Interviewer: The target is replicative DNA helicase: MMNTKVYKAVHDLAEELMAAANRNDTKKFELLYAQLKAICIENENTSKDHPVQWETLADFTEELEEAIEGYEKALKKSIAINSKDHMSSVAFSMATLQLELGQKEAAIKNLQDAKISANKISDKELKAEIHDLLESLVEEEG

The starting minibinder is: NYIRDLFEEAFDRLYRLLEEIRRSGLDGEQKRALIRLYKKLAREFKFFFREVEEEEEEEEEEEE

Designer: All structures and outcomes here are computed predictions, not experimental measurements.

Interviewer: How would affinity compare with R13Y and L14Y in the binder's first helix?

Designer: It is predicted to be lower, so the starting design stays. Binder Arg13 forms salt bridges with target Asp12 and Glu15. Tyrosine still touches Glu15 but cannot pair charges, a likely cost, though L14Y may contribute.

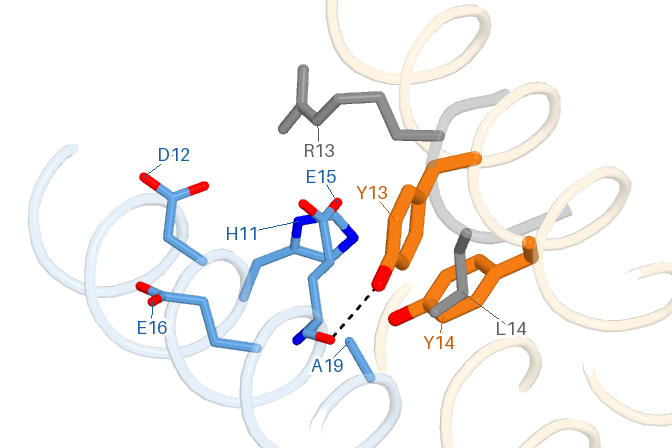
R13Y and L14Y (old side chains gray, new orange) near target His11, Asp12 and Glu15 (blue). The close-ups each come from a single predicted structure, whose polar contacts are dashed; a bond that most other predictions lack is treated as absent in the text.

Interviewer: Do A10L, F48W and E51D improve recognition?

Designer: Yes, predicted recognition improves, making this the best design so far. Binder Leu10 reaches beyond target His11 to Tyr7 and Lys8. In the second helix, the binder's larger Trp48 trades target Met2 for Val6, Val10 and Gln53, while its Asp51 keeps hydrogen bonds to target His50 and His86. Fuller packing may explain the gain, but no substitution is isolated.

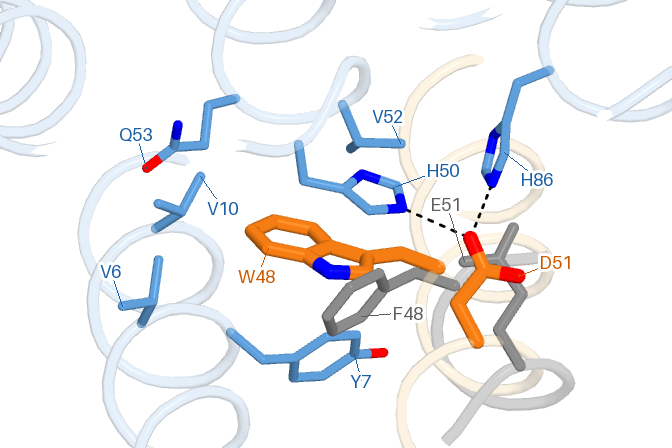
F48W and E51D near target Tyr7, Val10, His50 and His86.

Interviewer: Y38W with K39R: gain, loss or wash?

Designer: A predicted gain, and both carry forward. Binder Trp38 lies against target Met18, as tyrosine did, and binder Arg39 just reaches target Glu125, where lysine had no lasting partner. These small differences don't readily explain it.

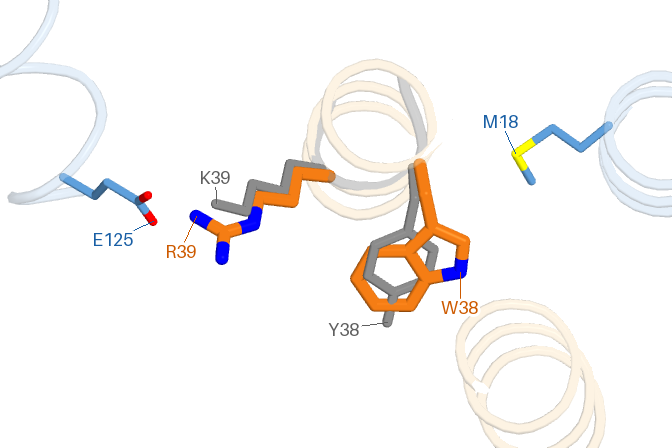
Y38W and K39R near target Met18 and Glu125.

Interviewer: How would S24N, R50N and V52Q change engagement?

Designer: They greatly weaken modelled engagement and are dropped. The binder's loop loses the hydrogen bond from its Ser24 to target Asn22, its positions 50 and 52 lose faint contacts, and it shifts on the target. Any of the three could be responsible.

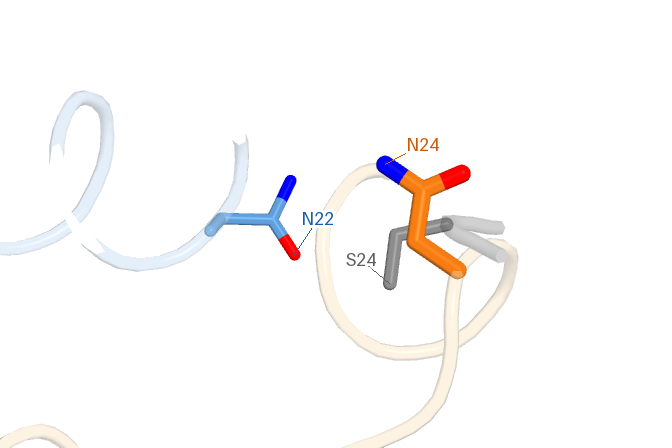
S24N beside target Asn22.

Interviewer: Do I3E and E44R compromise recognition?

Designer: No, predicted recognition improves, and this candidate becomes the best design so far. Binder Glu44 sat near the target's acidic Glu55 and Asp59; arginine forms salt bridges with both, plausibly relieving repulsion. Binder Glu3 also adds a hydrogen bond to target Thr4, so credit may be shared.

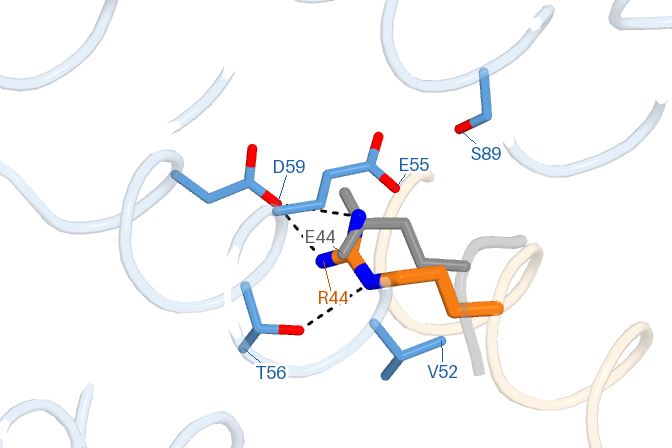
E44R near target Val52, Glu55, Thr56 and Asp59.

Interviewer: Imagine adding L6H and R39K. How would affinity compare?

Designer: Predicted affinity falls, so neither stays. Binder His6 keeps leucine's contact with target Lys8 and adds a hydrogen bond, but binder Lys39 loses the salt bridges arginine now makes with target Glu125 and Glu129. Either substitution could be the cause.

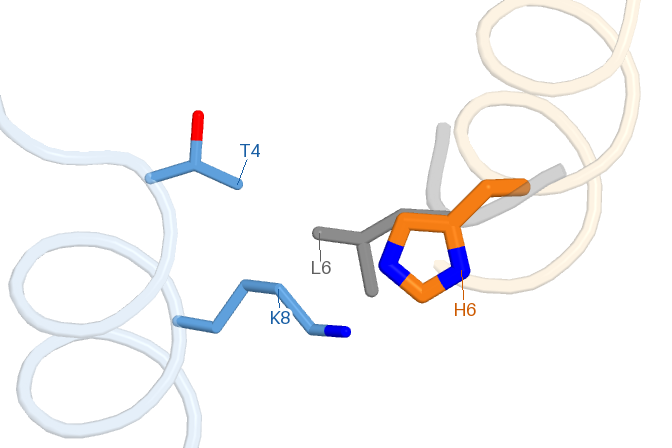
L6H near target Thr4 and Lys8.

Interviewer: Do E20A and E63A improve recognition?

Designer: No, predicted recognition is unaffected, and neither is kept. Binder position 20 bonds to target Asn22 through backbone, which alanine preserves, and binder position 63 has no stable partner either way.

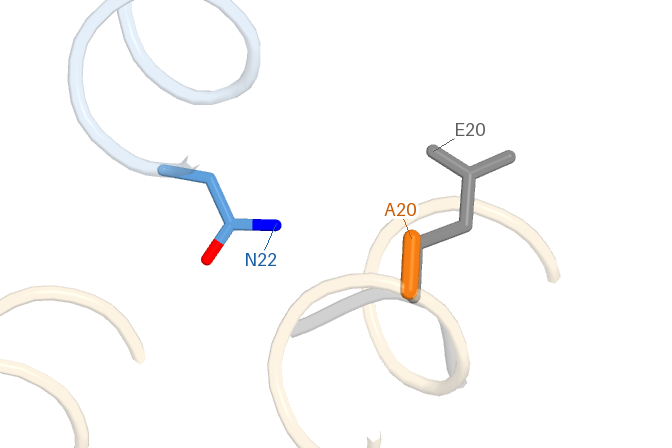
E20A beside target Asn22.

Interviewer: A quick check on L37A with F47W: gain, loss or wash?

Designer: A predicted wash, so both are left out. Binder Ala37 gives up most of leucine's packing against target Met18, Asp59 and Phe60, while binder Trp47 extends to target Ser89 and Leu126. The effects may cancel, or both may be small.

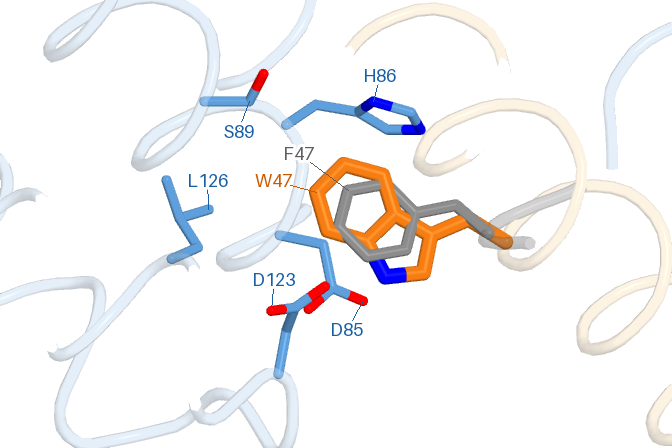
F47W near target Asp85, His86, Ser89 and Leu126.

Interviewer: What would E3N and F45V do to engagement?

Designer: Modelled engagement is unchanged, and neither carries forward. Binder Asn3 loses the hydrogen bond to target Thr4. Binder Val45 gives up ring packing against target Tyr7 and His11, with a backbone hydrogen bond to Tyr7 instead. Neither old side chain looks essential.

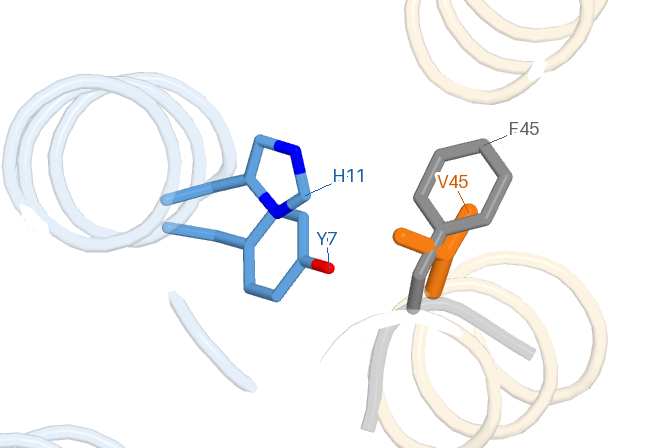
F45V near target Tyr7 and His11.

Interviewer: Does pairing L37A with R39K compromise recognition?

Designer: No, predicted recognition holds level, and the best design so far stands. The binder tolerates thinner packing at target Met18 and Phe60 and lost salt bridges to Glu125 and Glu129. That suggests L6H mattered more in the earlier decline.

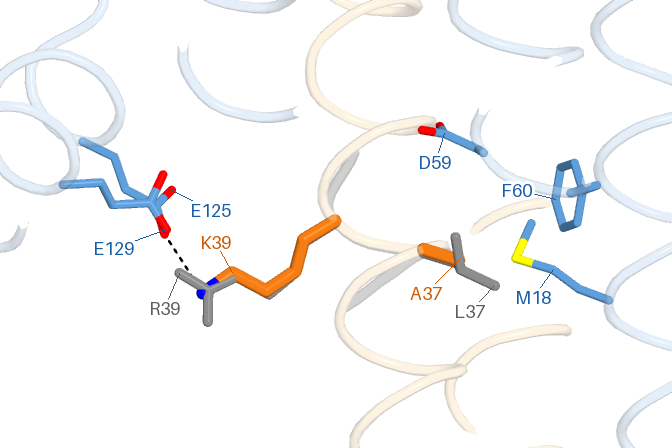
L37A and R39K near target Met18, Phe60, Glu125 and Glu129.

Interviewer: How would affinity compare with F11E, L41Q and F47W?

Designer: It is predicted to be comparable, so none is adopted. Binder position 11 stays out of the interface. Binder Gln41 keeps leucine's contacts with target Ala14 and Met18 and hydrogen-bonds to His11. Binder Trp47 again reaches further, without a net benefit.

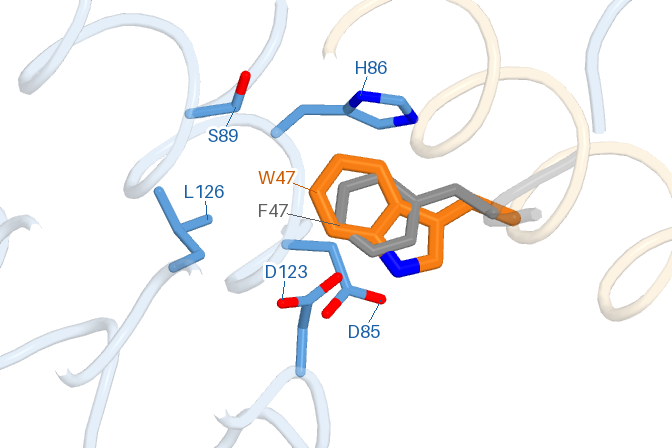
F47W beside target Asp85, His86, Ser89 and Leu126.

Interviewer: Do I21V and L37I improve recognition?

Designer: No, it is about the same in the predictions, and both are set aside. Binder Ile37 covers target Met18, Asp59 and Phe60 as leucine did, and binder Val21 rests against target Asn22, which isoleucine only grazed. Both preserve hydrophobic character.

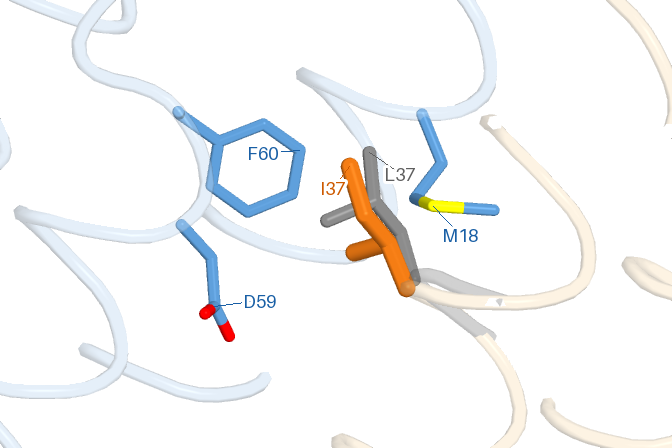
L37I near target Met18, Asp59 and Phe60.

Interviewer: L37F with D51W: gain, loss or wash?

Designer: A large predicted loss, so both are discarded. Binder Phe37 only brushes target Met18 and Asp59 and loses Phe60. Binder position 51 moves from target Met1 to Ile81, and binder Lys46 loses its salt bridge to target Asp123. Added bulk may fit poorly at either site.

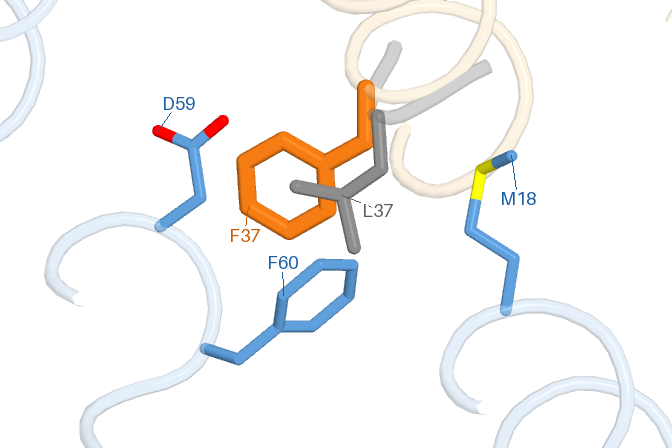
L37F near target Met18, Asp59 and Phe60.

Interviewer: How would K46N and F47N change engagement?

Designer: They leave predicted engagement unchanged and aren't retained. Binder Asn46 loses the salt bridge to target Asp123, and binder Asn47 keeps target Asp85 but loses His86. Those contacts appear dispensable.

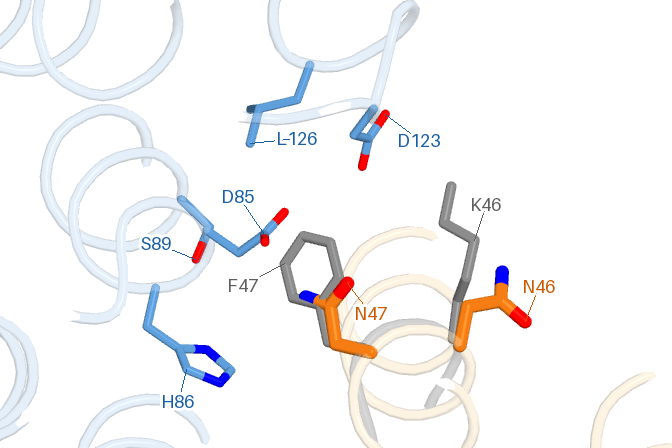
K46N and F47N near target Asp85, His86 and Asp123.

Interviewer: Do E20Q and F45M compromise recognition?

Designer: No, computed recognition is unaffected, and the best design so far remains. Binder Gln20 preserves the backbone bond to target Asn22. Binder Met45 loses target His11 but still lies against Tyr7, again suggesting the ring is optional.

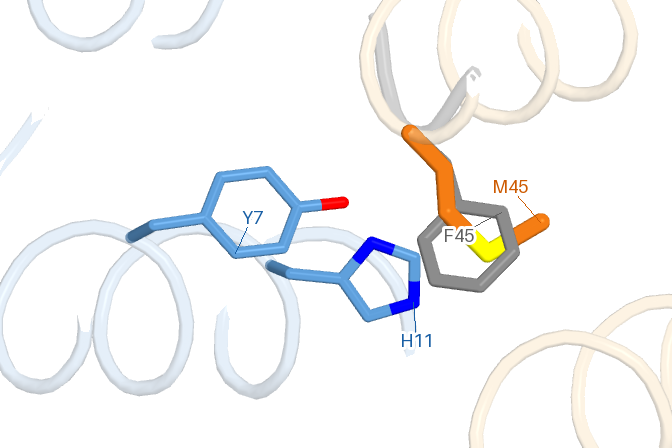
F45M near target Tyr7 and His11.

Interviewer: Imagine a candidate with R44N and E61A. Where would affinity stand?

Designer: Predicted affinity is roughly unchanged, so neither is taken up. Binder Asn44 replaces salt bridges to target Glu55 and Asp59 with a hydrogen bond to Glu55, while binder position 61 stays clear of the target. Positive charge at 44 seems unnecessary.

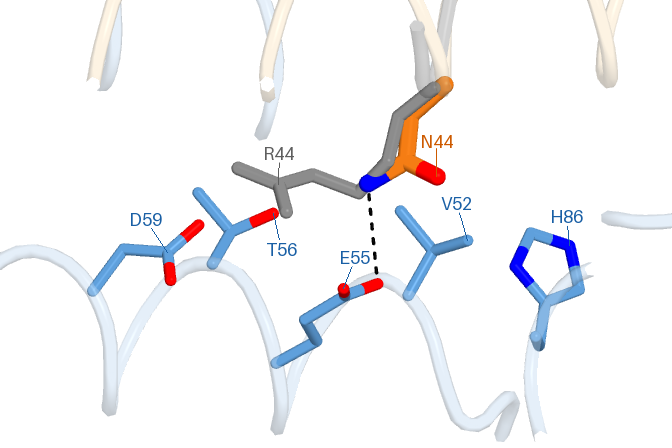
R44N near target Glu55, Thr56 and Asp59.

Interviewer: Do R39K and R44E improve recognition?

Designer: No, predicted recognition worsens, and both are rejected. Binder Lys39 again loses its predecessor's salt bridges, and binder Glu44 returns negative charge beside target Glu55 and Asp59. Since R39K and R44N were each tolerated in another candidate, repulsion is the likelier cause.

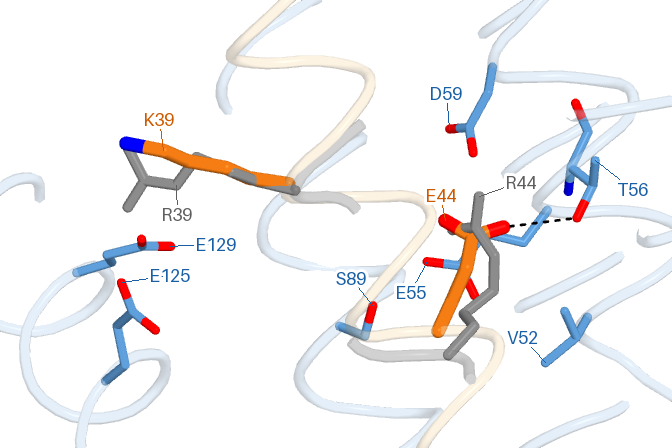
R39K and R44E near target Glu55, Asp59, Glu125 and Glu129.

Interviewer: Which design is best overall?

Designer: The one carrying I3E, A10L, Y38W, K39R, E44R, F48W and E51D, predicted to be far better than the start, with a confidently modelled interface: NYERDLFEELFDRLYRLLEEIRRSGLDGEQKRALIRLWRKLARRFKFWFRDVEEEEEEEEEEEE

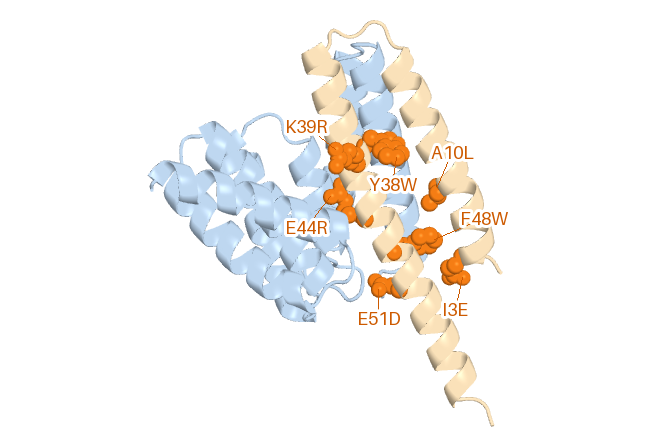
The final complex, with target pale blue, binder pale orange and substituted side chains as orange spheres.

Interviewer: What does this target want from a binder?

Designer: The predictions favor hydrophobic packing along the target's Tyr7, His11 and Met18, supplied by binder leucines 10, 17, 34, 37 and 41, Phe45 and Trp48. Binder position 44, facing target Glu55 and Asp59, does well with arginine or neutral asparagine. The binder's Leu10, Trp48, Asp51, Trp38 and Arg39 arrived in favorable groups, so their individual worth is uncertain. Its positions 37, 41, 45, 46 and 47 accept some smaller or polar replacements.

The predictions disfavor glutamate at binder position 44. More tentatively, because substitutions came together, they favor keeping the binder's Leu6 against target Lys8, its Arg13 by target Asp12 and Glu15, and its Ser24 by target Asn22, and avoiding bulky aromatics at both 37 and 51 together.